# Tuning a minibinder against a NUDIX hydrolase

The target is a NUDIX family hydrolase from Bacillota. The site spans one face of a helix, the strand beside it and nearby loops.

Target sequence: MIRVNFYDLNTIEDSKLRFAVIVARYSDKWIFVRHKKRETWEIPGGHREKDEDINYTASRELIEETGAKDFNIIPICIYSVCRGEEESFGQLFYAKVESLEELPDFEIGEVKLFDSIPENLTYPMIQPYLFNKIDKYLKILN

Starting minibinder, 76 residues: NINIELLKSKVFSIVYQAELLEKSGKFDPEKIKKILKKIEEVSKEFGLSKEKVIEMVIVNMKNPGKSQIEKILKEQ

Backbone model:
């Protein structure tokens, strides 16, 4: 059984944070990406590289996967995904994107804007929980 | 008290963008202007001098003391 848990920032040992996930908004729509070899959508994000700060990872993955040019990015929380006895940790970010440019020649096949979370997700047992965390955060602010 | 996690997120966003510009070898005045604007925004938001924010960016770049972006930012 897959479970998603949430934690406050800075309450999980930094070395355990292996992923950055960035729920990103542009032109009052949500940015989702489709990898070249997939037909499913996912939230921008990826693996932390050796010797990277998790905040550096978040900006790098957002730019690499979406072509974001002008943006504000903020950390929201830490999340975990439990698969049986295995637990993995990432940091969840929100980004407001003001401009996009054409993607370089990377793994992403398409960047698309949605009014709401799409139905055909790469990680349907995980990504709705991450998306909803950010959506609720933004509704509280407004 | 300063929200350290938010400050780090904004500083490292600037660090990555400064490193992209350095790696390109092309120091587009408009891109430099955008980096300086983001530095000023962080300065105002967190009550830090621009010089302090520049220092935070430079310290976290991969090649401190050897980058052209570092020289440009210090001249501001």
């Amino acid at each position: 059984m897959i479970r998603v848990n949430f934690y406050d920032l800075n309450t999980i040992e930094d070395s355990k944070l292996r992923f950055a996930v960035i729920v990103a908004r542009y032109s009052d729509k949500w940015i989702f990406v489709r990898h070249k070899k997939r037909e499913t959508w996912e939230i921008p994000g990826g693996h932390r590289e050796k010797d990277e700060d998790i905040n550096y990872t978040a900006s790098r993955e957002l730019i690499e996967e979406t072509g974001a040019k002008d943006f504000n990015i903020i950390p929201i929380c830490i999340y975990s995904v439990c698969r049986g006895e295995e637990e993995s940790f990432g940091q969840l970010f929100y980004a407001k994107v003001e401009s996009l440019e054409e993607l370089p020649d990377f793994e992403i096949g398409e960047v698309k804007l949605f009014d709401s979370i799409p139905e055909n997700l790469t990680y349907p047992m995980i990504q709705p929980y991450l998306f909803n965390k950010i959506d609720k955060y933004l509704k509280i602010l407004n | 008290n300063i929200n350290i996690e938010l400050l780090k997120s904004k500083v490292f966003s600037i660090v990555y963008q400064a490193e992209l510009l350095e790696k390109s070898g092309k120091f587009d005045p408009e891109k430099i202007k955008k980096i300086l604007k983001k530095i000023e925004e962080v300065s105002k938001e967190f009550g830090l001098s621009k010089e302090k924010v520049i220092e935070m960016v430079i310290v976290n770049m991969k090649n401190p003391g050897k980058s052209q972006i570092e020289k440009i930012l210090k001249e501001q």

Every structure and binding effect described here is a computed prediction, not a measurement.

The binder starts out making most of its contacts through helix 1, with help from helix 2. Mutations always refer to the binder, and each mutant is built on and compared with the incumbent, the best design so far.

## 1. Phe12Leu

The complex bearing Phe12Leu is predicted to be far looser than the starting one. Binder Phe12, in helix 1, lies against target Asp53, Asn55 and Tyr56, whereas the mutant cannot be placed reliably. Leucine is hydrophobic too, but probably cannot cover this patch as a flat ring does. The starting design stays.

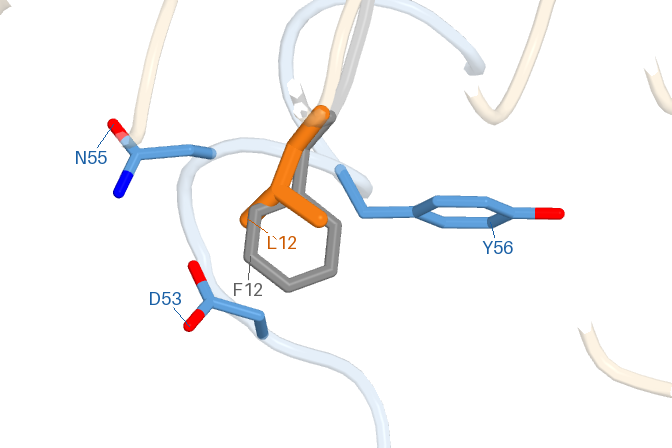
Phe12Leu is shown with the old side chain in gray, the new one in orange and target Asp53, Asn55 and Tyr56 in blue. The close-ups each come from a single predicted structure, whose polar contacts are dashed; only those that persist from model to model count as bonds in the text.

## 2. Leu20Ala

Assessed for binding, the Leu20Ala mutant is predicted to hold on much less strongly than the incumbent. Binder Leu20, further along helix 1, rests on target Ile63, and with alanine no convincing binding mode emerges. Trimming the side chain may cost hydrophobic contact or disturb the binder's own packing. Leucine is retained.

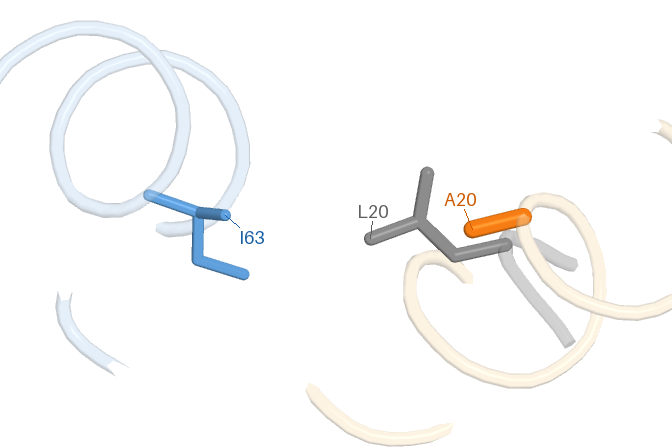
Leu20Ala is shown beside target Ile63.

## 3. Tyr16Met, Glu19Met and Lys34Asp

For Tyr16Met, Glu19Met and Lys34Asp together, the computed binding outlook is strongly negative. In the incumbent's helix 1, Tyr16 spans target Tyr56, Ser59, Arg60 and Ile63, while Glu19 touches and hydrogen-bonds to target Tyr56. Binder Lys34, in helix 2, forms a salt bridge with target Asp70.

The mutant has no dependable pose and is dropped. Losing the ring, losing the hydrogen bond or putting an acid near target Asp70 could each contribute.

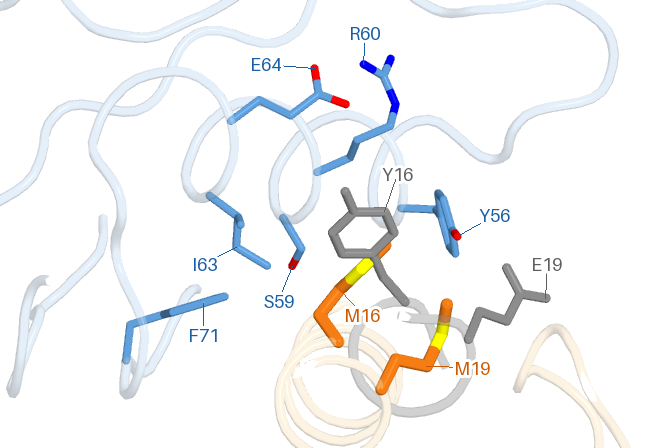
Tyr16Met and Glu19Met are shown with target residues including Tyr56, Ser59, Arg60 and Ile63.

## 4. Phe12Ser

My expectation from the prediction is that Phe12Ser greatly weakens binding. Serine offers little to replace the ring's contact with target Asp53, Asn55 and Tyr56, and the binder's placement becomes uncertain. Although these neighbours are polar, they seem to need a broad surface to lean on. Phenylalanine stays.

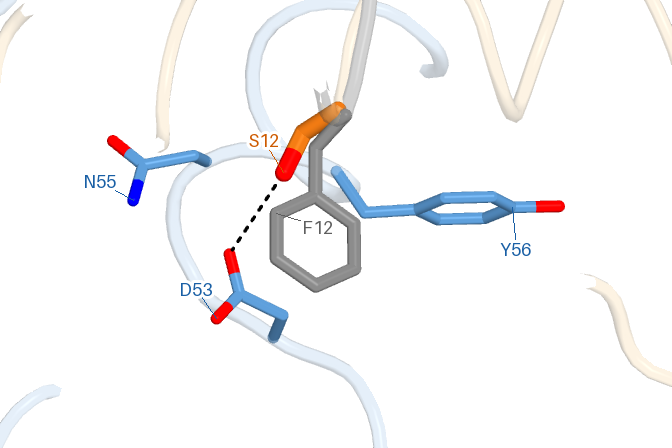
Phe12Ser is shown against target Asp53, Asn55 and Tyr56.

## 5. Phe12Trp, Ser13Gln and Tyr16Phe

The predicted consequence of Phe12Trp, Ser13Gln and Tyr16Phe for complex formation is a loss. Both new rings keep their predecessors' packing partners, and binder Trp12 adds a hydrogen bond to target Asp53. Binder position 13 trades its hydrogen bond to target Ser59 for packing on target Ile73 and a bond to its backbone.

Nearby, binder Ser9 switches its hydrogen bond from that backbone to target Asn55. Binder Lys8 loses its salt bridge to target Asp53, and binder Lys10 its hydrogen bond to target Asn72. Aromatic replacements thus appear compatible with the pose, but the polar network is rearranged, and this mutant cannot show which mutation is responsible. None is kept.

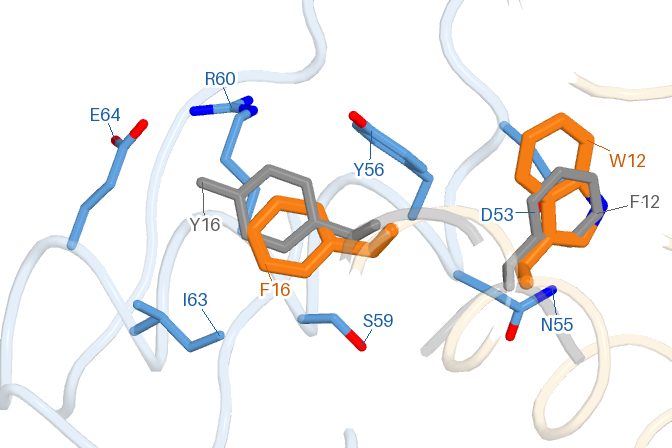
Phe12Trp and Tyr16Phe are shown with target residues including Asp53, Tyr56, Arg60 and Ile63.

## 6. Phe12Arg

Here Phe12Arg is examined, and predicted binding is sharply diminished. Arginine might in principle pair with target Asp53, but no credible complex forms. A flexible, charged chain is probably a poor substitute for the ring against target Asn55 and Tyr56. The incumbent stands.

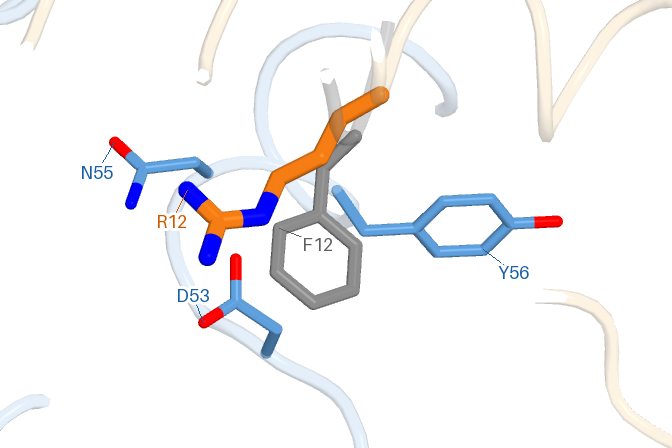
Phe12Arg is shown near target Asp53, Asn55 and Tyr56.

## 7. Ser9Tyr

With Ser9Tyr, the modelled complex is likely much looser than the incumbent's. Binder Ser9, in helix 1, hydrogen-bonds to the backbone of target Ile73 and touches target Pro75. The mutant finds no settled position, plausibly because tyrosine is too bulky where the helix approaches the target strand. It is discarded.

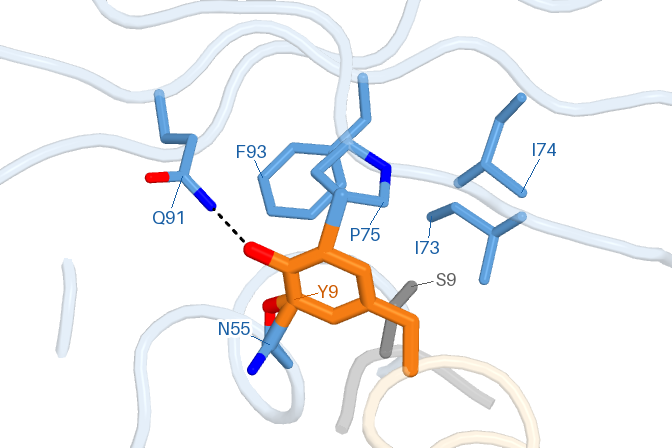
Ser9Tyr is shown among target residues including Asn55, Ile73, Pro75 and Phe93.

## 8. Lys8Glu, Ser9Asp and Tyr16Glu

The mutant carrying Lys8Glu, Ser9Asp and Tyr16Glu is computed to bind far less strongly. It reverses the charge that pairs binder Lys8 with target Asp53, puts a carboxylate near the target strand and removes the ring lying on the target helix. Repulsion and lost packing are reasonable suspects, though there is no trustworthy pose to check. The set is rejected.

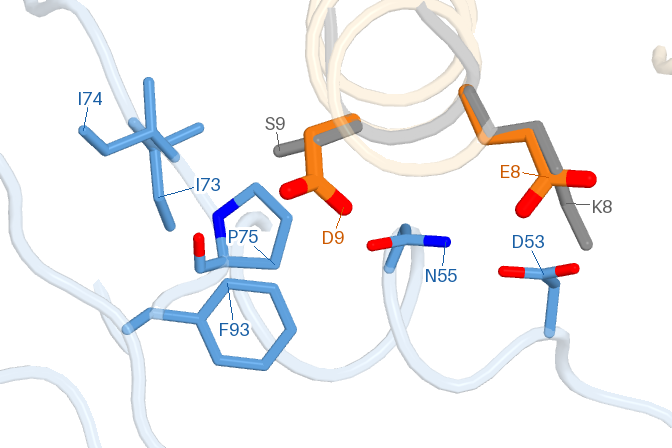
Lys8Glu and Ser9Asp, laid onto the earlier design's pose, are shown with target residues including Asp53, Asn55, Ile73 and Pro75.

## 9. Phe12Val

The predicted binding outlook for Phe12Val is very poor. Valine is short and branched near the backbone, so it probably cannot span target Asp53, Asn55 and Tyr56, and it is less comfortable in a helix. No clear docking results, and the incumbent remains.

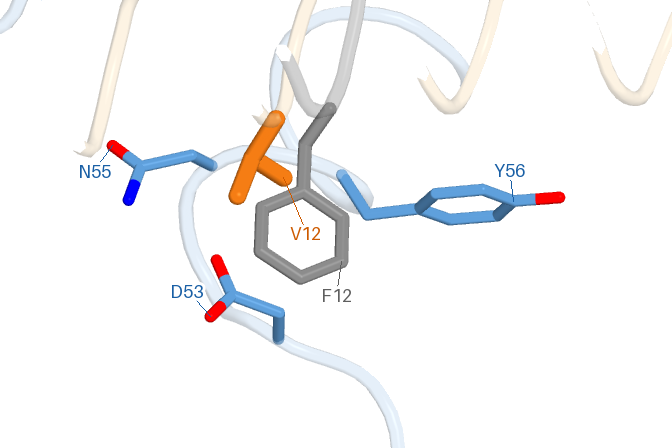
Phe12Val is shown facing target Asp53, Asn55 and Tyr56.

## 10. Phe12Ile, Tyr16Phe and Lys34Gly

Going by the computation, I expect Phe12Ile, Tyr16Phe and Lys34Gly to weaken binding severely. Together they remove the ring at binder position 12, the hydroxyl at 16 and the side chain that pairs with target Asp70. Glycine may also loosen helix 2. The bound arrangement is unresolved and the causes cannot be separated. Nothing carries forward.

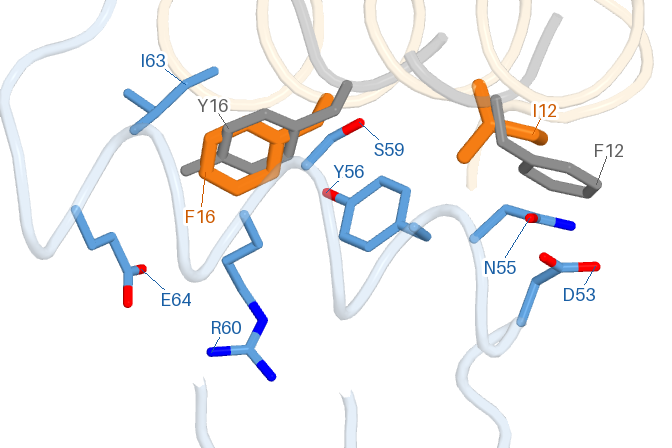
Phe12Ile and Tyr16Phe are shown with target residues including Asp53, Asn55, Tyr56 and Arg60.

## 11. Lys34Arg

Lys34Arg is examined next, and it enhances predicted binding. Binder Lys34 touches target Asp70 and forms a salt bridge with it, close to the like charge of target Lys69. Arginine lies against both residues, without the salt bridge and with the like charge still nearby. The gain may therefore come from packing by its broader end group. This mutant becomes the incumbent.

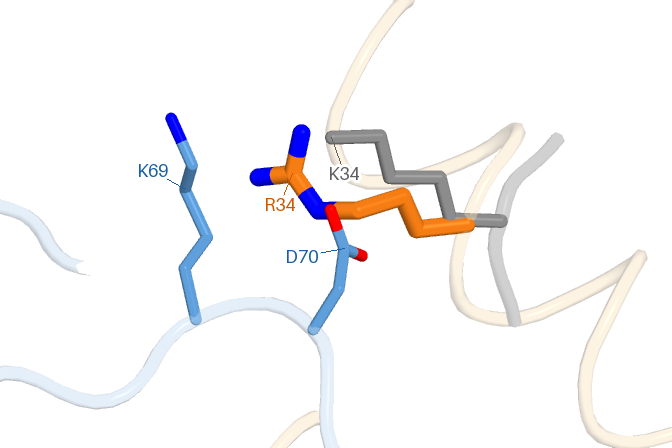
Lys34Arg is shown beside target Lys69 and Asp70.

## 12. Ser9Ala, Val15Ala and Phe27Tyr

The complex bearing Ser9Ala, Val15Ala and Phe27Tyr is predicted to be tighter. Binder Ala9 keeps the contact with target Pro75 but gives up serine's contact with target Asn55 and its hydrogen bond to the Ile73 backbone. Binder position 15, also in helix 1, stops touching target Tyr56, and loop position 27 has no persistent target contact before or after.

Elsewhere, binder Lys62 gains salt bridges to target Glu49 and Glu52, and binder Lys38 replaces Lys10 in hydrogen-bonding to target Asn72. Smaller side chains may let the binder settle differently, but no single mutation can take the credit. All three join the incumbent.

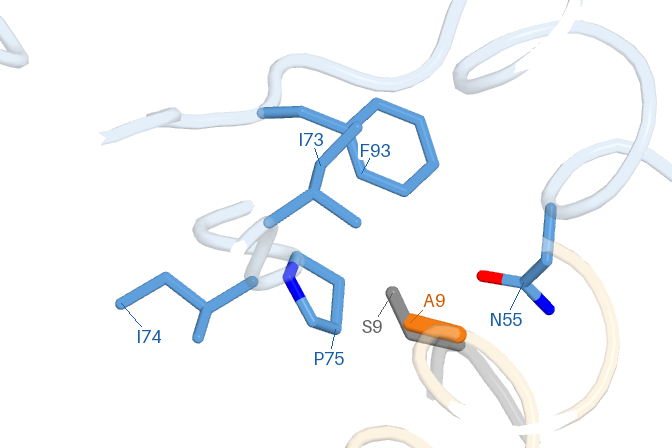
Ser9Ala is shown with target Asn55, Ile73, Ile74, Pro75 and Phe93.

## 13. Gln17Asp

When the Gln17Asp mutant is assessed, its computed binding is far weaker. Binder Gln17, in helix 1, leans on target Ile63, which the shorter aspartate only grazes. Binder Glu19 loses its hydrogen bond to target Tyr56, and binder Lys38 loses its links to target Asp70 and the Phe71 backbone. A new salt bridge from binder Arg34 to target Asp70 apparently cannot compensate. A short, charged group probably suits this hydrophobic spot poorly, and glutamine stays.

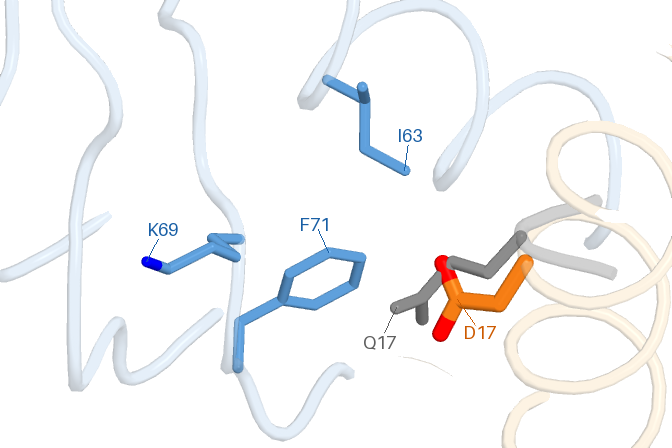
Gln17Asp is shown near target Ile63, Lys69 and Phe71.

## 14. Glu19Asp

For Glu19Asp, the modelled binding outlook is positive. Both acids hydrogen-bond to target Tyr56, so the contacts do not explain the gain. One possibility is that the shorter side chain gives up less freedom in making the bond. Asp19 is carried forward.

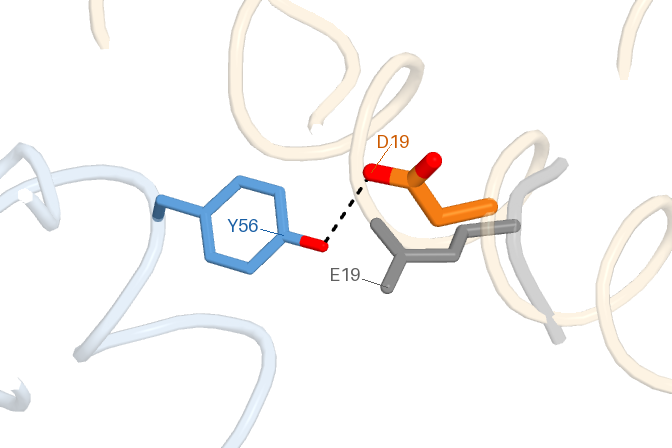
Glu19Asp is shown next to target Tyr56.

## 15. Phe12Leu, Ser13Val and Asn60Phe

Phe12Leu, Ser13Val and Asn60Phe bring a large predicted loss in complex formation. Valine cannot reproduce the hydrogen bond from binder Ser13 to target Ser59, and phenylalanine adds bulk in helix 3, where binder Asn60 just brushes target Tyr56. The mutant cannot be positioned with confidence and is dropped. Since Phe12Leu alone is very damaging in the starting design, this says little about the other two.

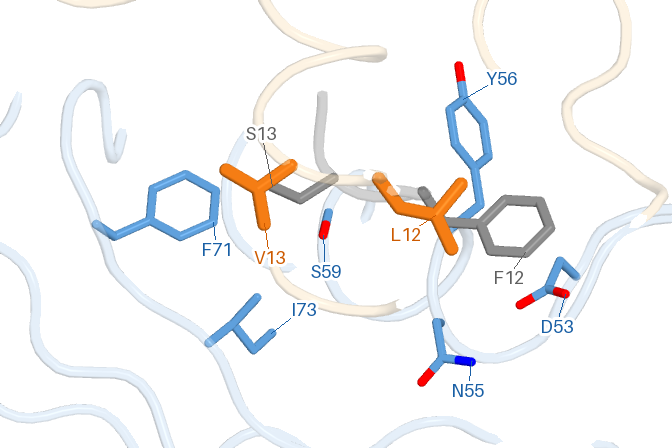
Phe12Leu and Ser13Val are shown with target residues including Asp53, Tyr56, Ser59 and Ile73.

## 16. Tyr16Phe

Here Tyr16Phe is examined alone, and predicted binding is diminished. The ring still covers target Tyr56, Ser59, Arg60 and Ile63. However, binder Lys62 loses its salt bridge to target Glu49 and its packing against target Glu52, and the hydrogen bond to target Asn72 passes from binder Lys38 back to Lys10. The hydroxyl has no evident hydrogen-bond partner on the target, so its benefit may be indirect. Tyrosine is retained.

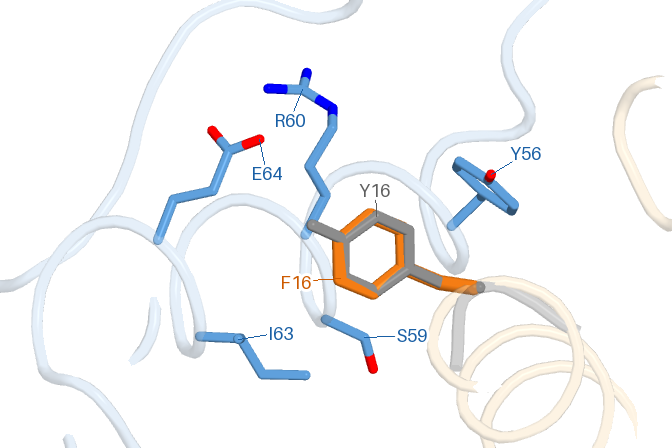
Tyr16Phe is shown against target Tyr56, Ser59, Arg60, Ile63 and Glu64.

## 17. Ala9Met, Tyr16Phe and Lys62Ile

With Ala9Met, Tyr16Phe and Lys62Ile, the complex is expected to be far looser. Methionine may crowd target Pro75, and isoleucine cannot make the salt bridges from the binder's loop to target Glu49 and Glu52. No reliable pose remains. Tyr16Phe alone costs less, suggesting that one or both of its companions add harm. The incumbent is unchanged.

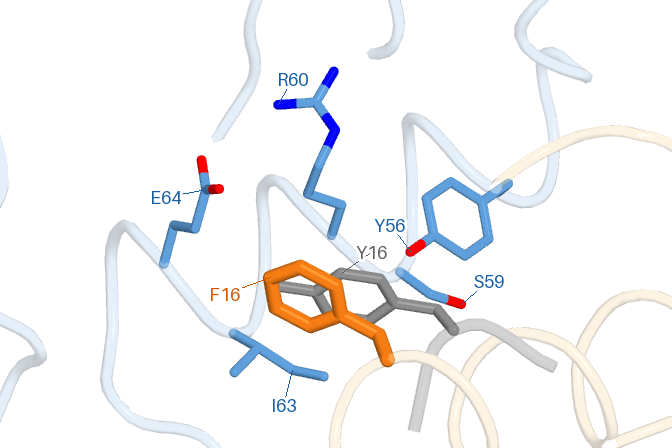
Tyr16Phe in this mutant is shown with target Tyr56, Ser59, Arg60, Ile63 and Glu64.

## The best design and what the target wants

The best design is mutant 14, carrying Ser9Ala, Val15Ala, Glu19Asp, Phe27Tyr and Lys34Arg. It is predicted to bind far better than the start, with a confidently modelled interface.

Final sequence: NINIELLKAKVFSIAYQADLLEKSGKYDPEKIKRILKKIEEVSKEFGLSKEKVIEMVIVNMKNPGKSQIEKILKEQ

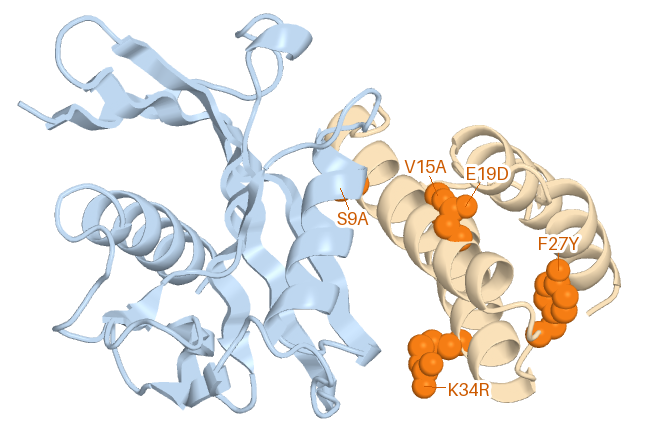
The whole final complex is shown with the target in pale blue, the binder in pale orange and side chains that differ from the start as orange spheres.

The predictions favor an aromatic core on binder helix 1: phenylalanine at 12 against target Asp53, Asn55 and Tyr56, and tyrosine at 16 along the target helix. Around it, they favor a small residue at 9 beside target Pro75, glutamine at 17 against target Ile63 and aspartate at 19 bonding to target Tyr56. Leucine at 20 also looks worth keeping, although it is not among the final contacts.

At the edges, arginine is preferred to lysine at binder position 34. The best design also links binder Ser13 to target Ser59, binder Lys38 to target Phe71 and Asn72, and binder Lys62 to target Glu49 and Glu52, though no mutant tests these positions alone.

The predictions argue against non-aromatic residues at binder position 12, bulk at 9, losing the hydroxyl at 16, aspartate at 17 and alanine at 20.